# Antibody mutations at the interface with a putative Vibrio phage transcription regulator

Target, a putative phage transcription regulator from Vibrio: MNNQISLISDDDIDAAFLDHADKLPEVTKLWPQDAQALFVHMKANFEKDHDEQKATELALRALLEMSEYGGGMQFYLPKKDTLFIALRDIQIWSLFNGRNVRELSKRFGITQARIYFILGEQRKIEHQRNQPRLF

Starting antibody Fv: VH: EVQLQQSGAELVRPGALVKLSCKASGFILEYAVIHWVKQRPEQGLELIGWIAGIDGGTIYDPKFQDKASITADTSSNTAYLQLSSLTSEDTAVYYCARLTPTYTLYWGQGTTLTVSS VL: DIKMTQSPSSMSASLGESVTITCKASRDINNELSWYQQKPWKSPKTLIYYANNLEDGVPSRFSGSGSGQDYSLTISSLESDDTATYYCLQEYEDPGTFGSGTKLELK

This is the structural model for those sequences.
Amino acid sequence: MNNQISLISDDDIDAAFLDHADKLPEVTKLWPQDAQALFVHMKANFEKDHDEQKATELALRALLEMSEYGGGMQFYLPKKDTLFIALRDIQIWSLFNGRNVRELSKRFGITQARIYFILGEQRKIEHQRNQPRLF
Amino acid sequence: EVQLQQSGAELVRPGALVKLSCKASGFILEYAVIHWVKQRPEQGLELIGWIAGIDGGTIYDPKFQDKASITADTSSNTAYLQLSSLTSEDTAVYYCARLTPTYTLYWGQGTTLTVSS
Amino acid sequence: DIKMTQSPSSMSASLGESVTITCKASRDINNELSWYQQKPWKSPKTLIYYANNLEDGVPSRFSGSGSGQDYSLTISSLESDDTATYYCLQEYEDPGTFGSGTKLELK
């Protein structure tokens, strides 16, 4: 009677991808662990709004575009909080109507002082964007 | 360089009214939030309130609601603190301070107010 | 109305010692707390923002810690220049509330 072959830890990592293995390109299994983890993360988030096949395609396309842009070079991605803060601040500016600072404060869970600071920074950016560059 | 230049020392009588100024340089007051802080002699810091330059919106600590009036003149880049019905309890140094990107305060030099009969 | 309880109100310590100053908020303030140093006859300046982040230009012997309602400022390897009064400020609710202050004197 032969002994069973034990599974190794690399198979456990592949098992996370194997939940959808028949739809994954073989090349993603050869990627570094960080790239595979990023793929799984993006796919799971795309699945909130798309079926598995579309989410897989979007995640692979995103990684391909980043590889084409940054391939062979090192570049810095901002931390998640930095990106979300910038997007939040743009959204606060777009929702501001001159009379809703209290409502914005409640909606975004920050003080009115912070809302006003954000509005001031966004007004400054808008003013610079609208200035002609004549020289 | 960012600076907050506050008006000079004031000596006033009880019951009077005073208006202290805080002139901003190195930034545009219209885009800023300015705090006012009281410090009695050898006492701690008390936040009075703040004003936003963008629309003149204010928030006051309840202790100062009936004592203080904060205003701003964006054309002169100057914030003001008005104190009414002065008593000896109003003898203090008054600071203005700009809210910074780290959501902390950058302080002016302070104005000494003395209320003396 | 968030109350900030700061302790001790005053302390003396020797050069090279380590000291800790505490602030307790009456409610969870989600790390929305800053620390200020006020030297005699001068305006306050920022040491720490968001509970534990060191302001640019502040020596690394200053550090902040804590979460929820309980926060601390630690000053290691005290220098004579550290003679000052220290304040916490909560910015979780408008308009904000200062702690009562801690006077630090070196022997």

Antibody residues are marked HC (heavy chain) or LC (light chain) and numbered sequentially along each; unmarked residues are the target's. All structures and binding effects here are predictions, not measurements.

The site follows a target helix from Gln112 to Lys124. HC loops cover Tyr116 and Phe117, while HC Glu30 and LC Glu32 form salt bridges with Arg123 and Arg114, respectively. Each variant is built on and compared with the template, the best design so far.

## HC Tyr31 to Arg, HC Asp55 to Tyr, LC Glu32 to Phe

Once these mutations are made, the predicted interaction is severely undermined. The variant cannot be placed reliably. Losing the HC Asp55 hydrogen bond to Tyr116 and the LC Glu32 salt bridge, or adding positive charge near Arg123, could each contribute.

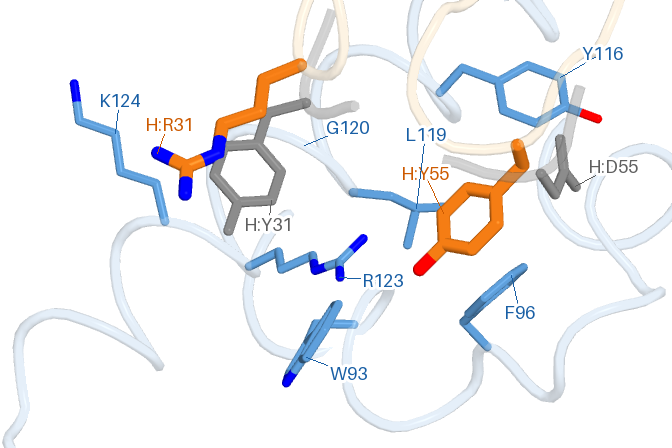
HC Tyr31 to Arg and HC Asp55 to Tyr near Tyr116 and Arg123, with old side chains gray, new ones orange and target residues blue. Here and below, any dashes link polar atoms that lie close in one sampled model; the text counts only contacts that most of the models share.

## HC Tyr31 to Asn

With this CDR-H1 mutation, predicted binding gets better. The tyrosine lies against Gly120, Arg123 and Lys124. Asparagine gives up Lys124 but hydrogen-bonds to Arg123, which HC Glu30 now also leans against. A small acceptor plausibly suits this arginine better than a ring. The variant becomes the template.

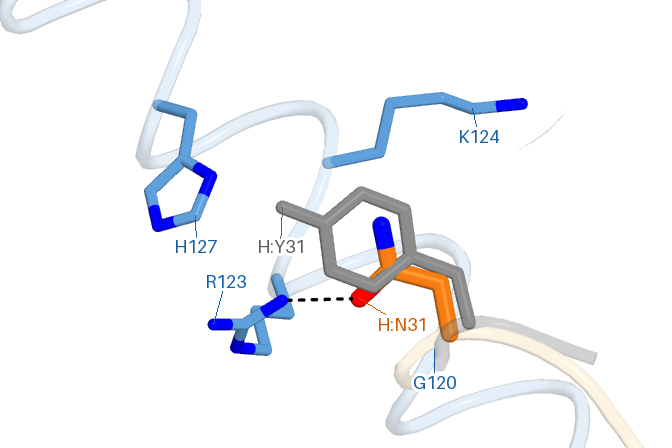
HC Tyr31 to Asn beside Gly120, Arg123 and Lys124.

## HC Asn31 to Asp, HC Tyr103 to Asn

The predicted call for this pair is little change. HC Asp31 makes a salt bridge with Arg123, and HC Asn103 trades Phe117 contact for a hydrogen bond to Arg114. The LC Glu32 salt bridge disappears, so gains and losses may cancel. The template stays.

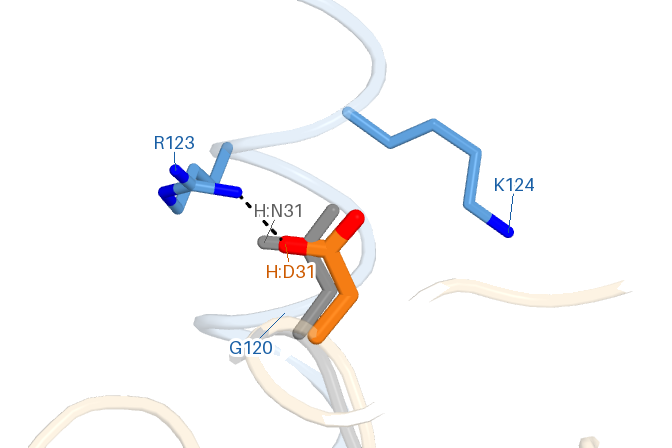
HC Asn31 to Asp beside Gly120 and Arg123.

## HC Ile59 to Met, LC Asp94 to Gly

The computed outcome for target engagement is a loss. Methionine meets Gln112 more fully than isoleucine does. Glycine, however, surrenders the aspartate's contact with Thr111 and its hydrogen bonds to the Gln112 and Ala113 backbone, the likelier cost.

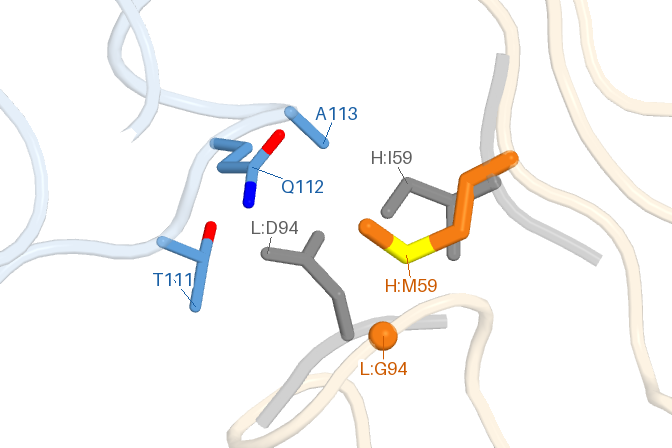
LC Asp94 to Gly and HC Ile59 to Met near Thr111, Gln112 and Ala113.

## HC Ile54 to Leu, HC Pro101 to Glu, LC Tyr92 to His

Once these mutations are made, the modelled interaction is strengthened. HC Leu54 keeps Tyr116 and Leu119 and exchanges Arg123 for Phe96, a more hydrophobic setting that should suit it. HC Glu101 touches Phe117 as proline does, and LC position 92 still only grazes Thr111. A few contacts lapse, including the LC Asp94 bond to Ala113. No mutation can be credited alone, and all three enter the template.

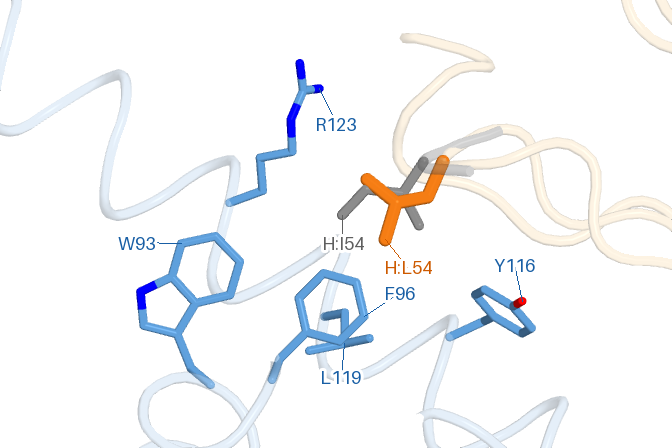
HC Ile54 to Leu among Phe96, Tyr116, Leu119 and Arg123.

## HC Tyr103 to Asn, LC Asn52 to Asp

With this pair, predicted binding stays about where it is. HC Asn103 again swaps Phe117 contact for a hydrogen bond to Arg114, apparently an even exchange. LC position 52 has no lasting target contact with either side chain. Neither mutation is kept.

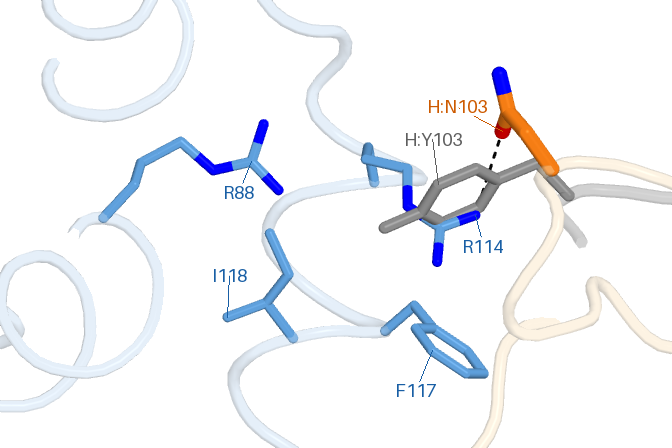
HC Tyr103 to Asn beside Arg114 and Phe117.

## HC Leu54 to Asp, HC Tyr103 to Met, LC Asp94 to Glu

The predicted call is sharply reduced binding. HC Asp54 leaves Phe96 and Leu119 and pairs with Arg123, which HC Glu30 loses. HC Met103 retains the tyrosine's partners, and LC Glu94 bonds to the Gln112 and Ala113 backbone. Charge in a hydrophobic patch is a plausible cause, though the longer LC side chain may also matter.

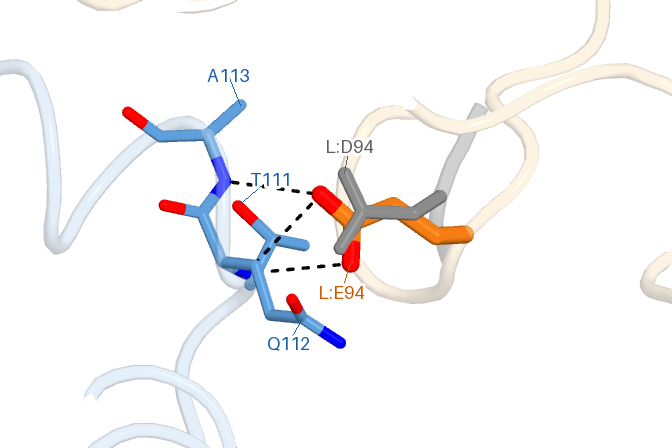
LC Asp94 to Glu beside Thr111, Gln112 and Ala113.

## HC Asp55 to Pro, LC Glu91 to Arg

The computed outcome is a large loss, with no dependable binding arrangement. Proline cannot reproduce the hydrogen bond to Tyr116 and may distort CDR-H2. LC position 91, previously just brushing Thr111, turns positive opposite a basic site. Either could be responsible.

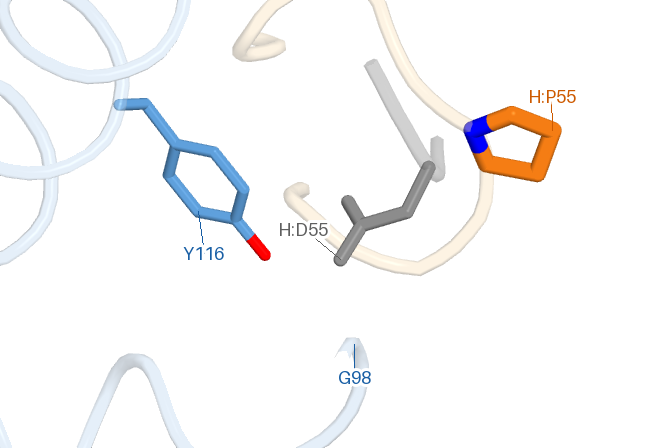
HC Asp55 to Pro near Gly98 and Tyr116, with the variant laid onto the template's pose.

## LC Asp94 to Asn

Once this CDR-L3 mutation is made, the predicted interaction is greatly undermined. Asparagine still touches Thr111 but loses the Gln112 backbone bond, and a new LC Tyr50 bond to Arg114 does not compensate. Because the two side chains are similar in size, charge probably matters: a carboxylate suits the exposed backbone NH groups at the start of a helix.

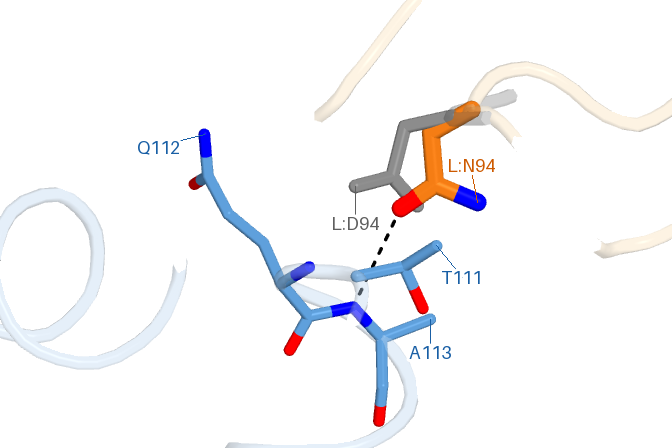
LC Asp94 to Asn beside Thr111, Gln112 and Ala113.

## HC Leu99 to Tyr, LC Glu91 to Leu

With these mutations, predicted binding gets better. HC Leu99 reaches only Ala113, whereas tyrosine also spans Arg114 and Phe117. The HC Thr100 backbone gains a bond to Arg114, and HC Ile59 settles against Gln112. LC position 91 remains marginal at Thr111, so the ring is the likelier contributor, although it is not tested alone. Both mutations join the template.

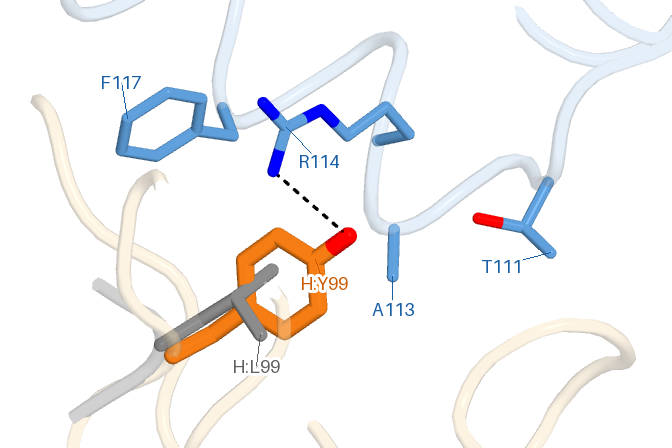
HC Leu99 to Tyr beside Ala113, Arg114 and Phe117.

## HC Asn31 to Thr, HC Tyr99 to Gln, HC Glu101 to Phe

The predicted call is much weaker binding, and the variant finds no reliable placement. The template residues engage Arg123, Arg114 and Phe117, so disturbing several supports at once may explain the drop.

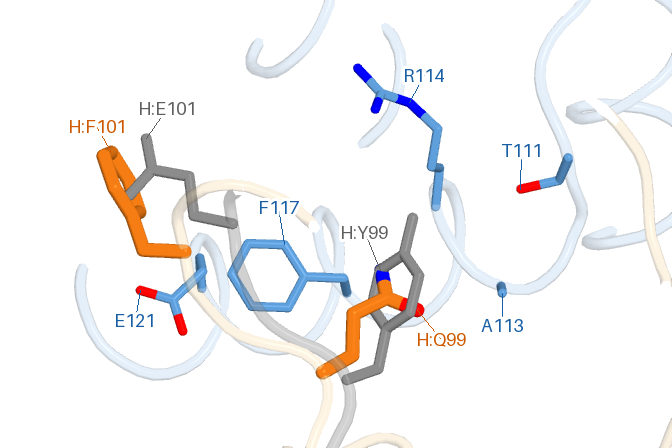
HC Tyr99 to Gln and HC Glu101 to Phe near Arg114 and Phe117.

## HC Ile28 to Glu, HC Asn31 to Tyr, HC Tyr99 to Leu

The computed outcome is a loss. HC position 28 stays off the interface. The two reversions remove the HC Asn31 bond to Arg123 and shrink HC position 99's reach to Ala113, while both CDR-H3 backbone bonds to Arg114 disappear. New hydrogen bonds from HC Tyr103 and LC Tyr50 appear insufficient to offset this.

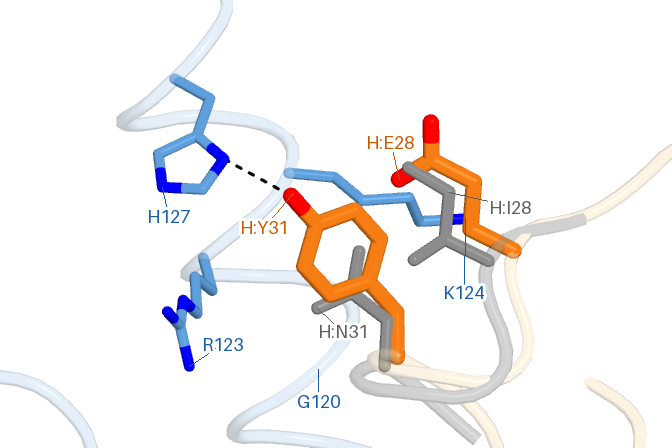
HC Asn31 to Tyr and HC Ile28 to Glu, with Gly120, Arg123 and Lys124.

## HC Gly57 to Met, HC Tyr99 to Phe

Once this pair is introduced, the modelled interaction is undermined. Methionine rests on Tyr116, which glycine only skims. Phenylalanine keeps Arg114 and Phe117 but loses Ala113, and the HC Thr100 bond and HC Ile59 contact lapse. The tyrosine hydroxyl may help seat CDR-H3, or the added CDR-H2 bulk may interfere.

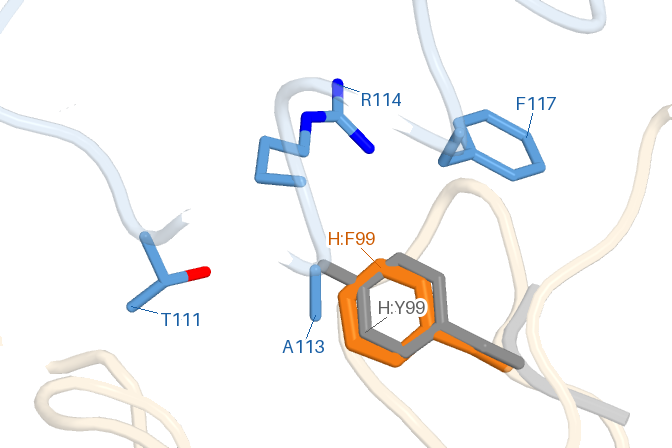
HC Tyr99 to Phe beside Ala113, Arg114 and Phe117.

## HC Leu54 to Val, HC Tyr103 to Asn

With these mutations, predicted binding gets worse. Valine loses Leu119 and makes only glancing contact with Phe96 and Tyr116, suggesting it is too short. HC Asn103, tolerated in earlier pairs, now scarcely reaches Arg114 and may share the cost.

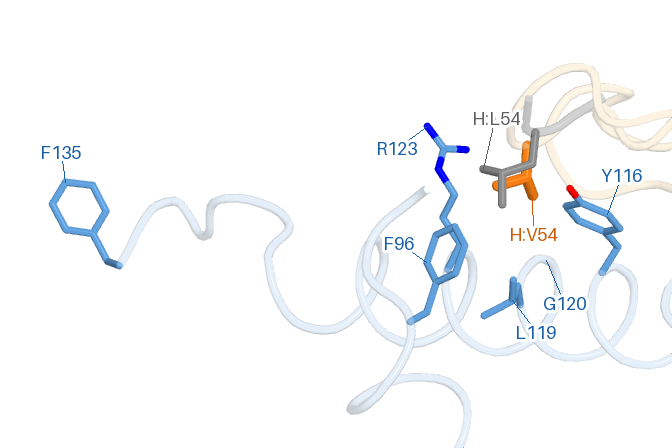
HC Leu54 to Val among Phe96, Tyr116 and Leu119.

## HC Asn31 to Thr, HC Thr100 to Gly

The predicted call is reduced binding. Threonine touches Gly120 and Lys124 but lacks asparagine's bond to Arg123. Glycine preserves the backbone bond to Arg114, which points toward HC position 31, though a more flexible CDR-H3 could contribute.

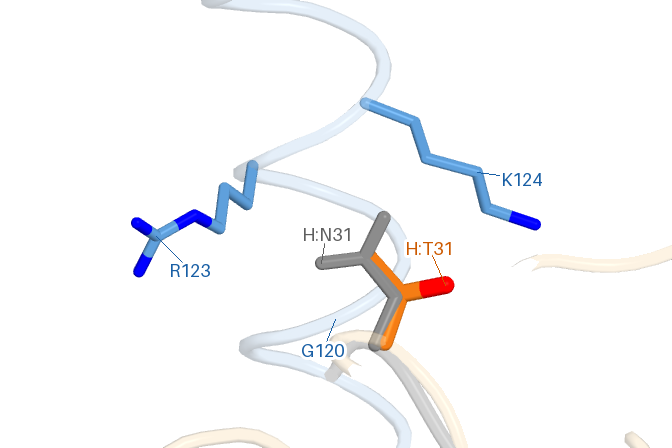
HC Asn31 to Thr beside Gly120, Arg123 and Lys124.

## HC Leu54 to Phe, LC Asp94 to Gln

The computed outcome is a large loss. Phenylalanine keeps leucine's partners and extends to Gly120 and Arg123, while the HC Glu30 salt bridge gives way to a backbone bond. LC Gln94 retains the Gln112 bond but has no charge. Crowding at Arg123 or the missing carboxylate could outweigh the extra contact.

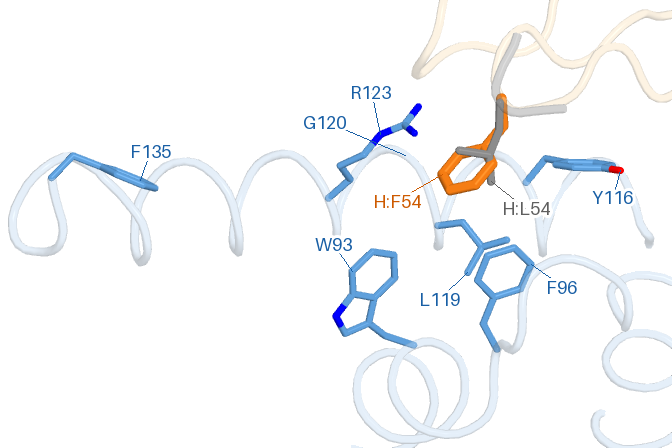
HC Leu54 to Phe among Phe96, Tyr116, Leu119 and Arg123.

## Final design and target preferences

The best design carries HC Asn31, Leu54, Tyr99 and Glu101 with LC Leu91 and His92. It is predicted to bind far better than the starting antibody, and its interface is modelled with confidence.

Final sequence: VH: EVQLQQSGAELVRPGALVKLSCKASGFILENAVIHWVKQRPEQGLELIGWIAGLDGGTIYDPKFQDKASITADTSSNTAYLQLSSLTSEDTAVYYCARYTETYTLYWGQGTTLTVSS VL: DIKMTQSPSSMSASLGESVTITCKASRDINNELSWYQQKPWKSPKTLIYYANNLEDGVPSRFSGSGSGQDYSLTISSLESDDTATYYCLQLHEDPGTFGSGTKLELK

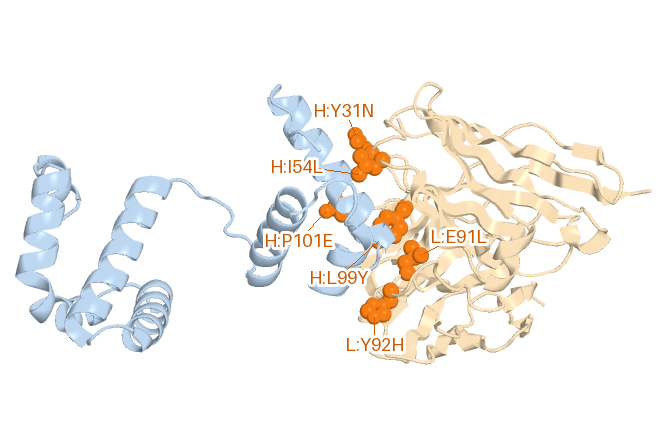
The final complex, with the target pale blue, the antibody pale orange and side chains that differ from the start as orange spheres.

The predictions favor aspartate at LC 94, against the start of the helix, and a small hydrogen-bond acceptor at HC 31, joining HC Glu30 at Arg123. These two preferences have single-mutation support. Combined mutations suggest leucine at HC 54 for the Phe96, Tyr116 and Leu119 patch, and tyrosine at HC 99 across Ala113, Arg114 and Phe117. HC Trp50 and HC Asp55 hold Tyr116, and the CDR-H3 backbone holds Arg114, while HC 103 seems more tolerant.

The predictions disfavor replacing LC Asp94, even with asparagine. Less certainly, they argue against charged, shorter or bulkier side chains at HC 54, removing HC Asp55, and adding arginine opposite this basic surface.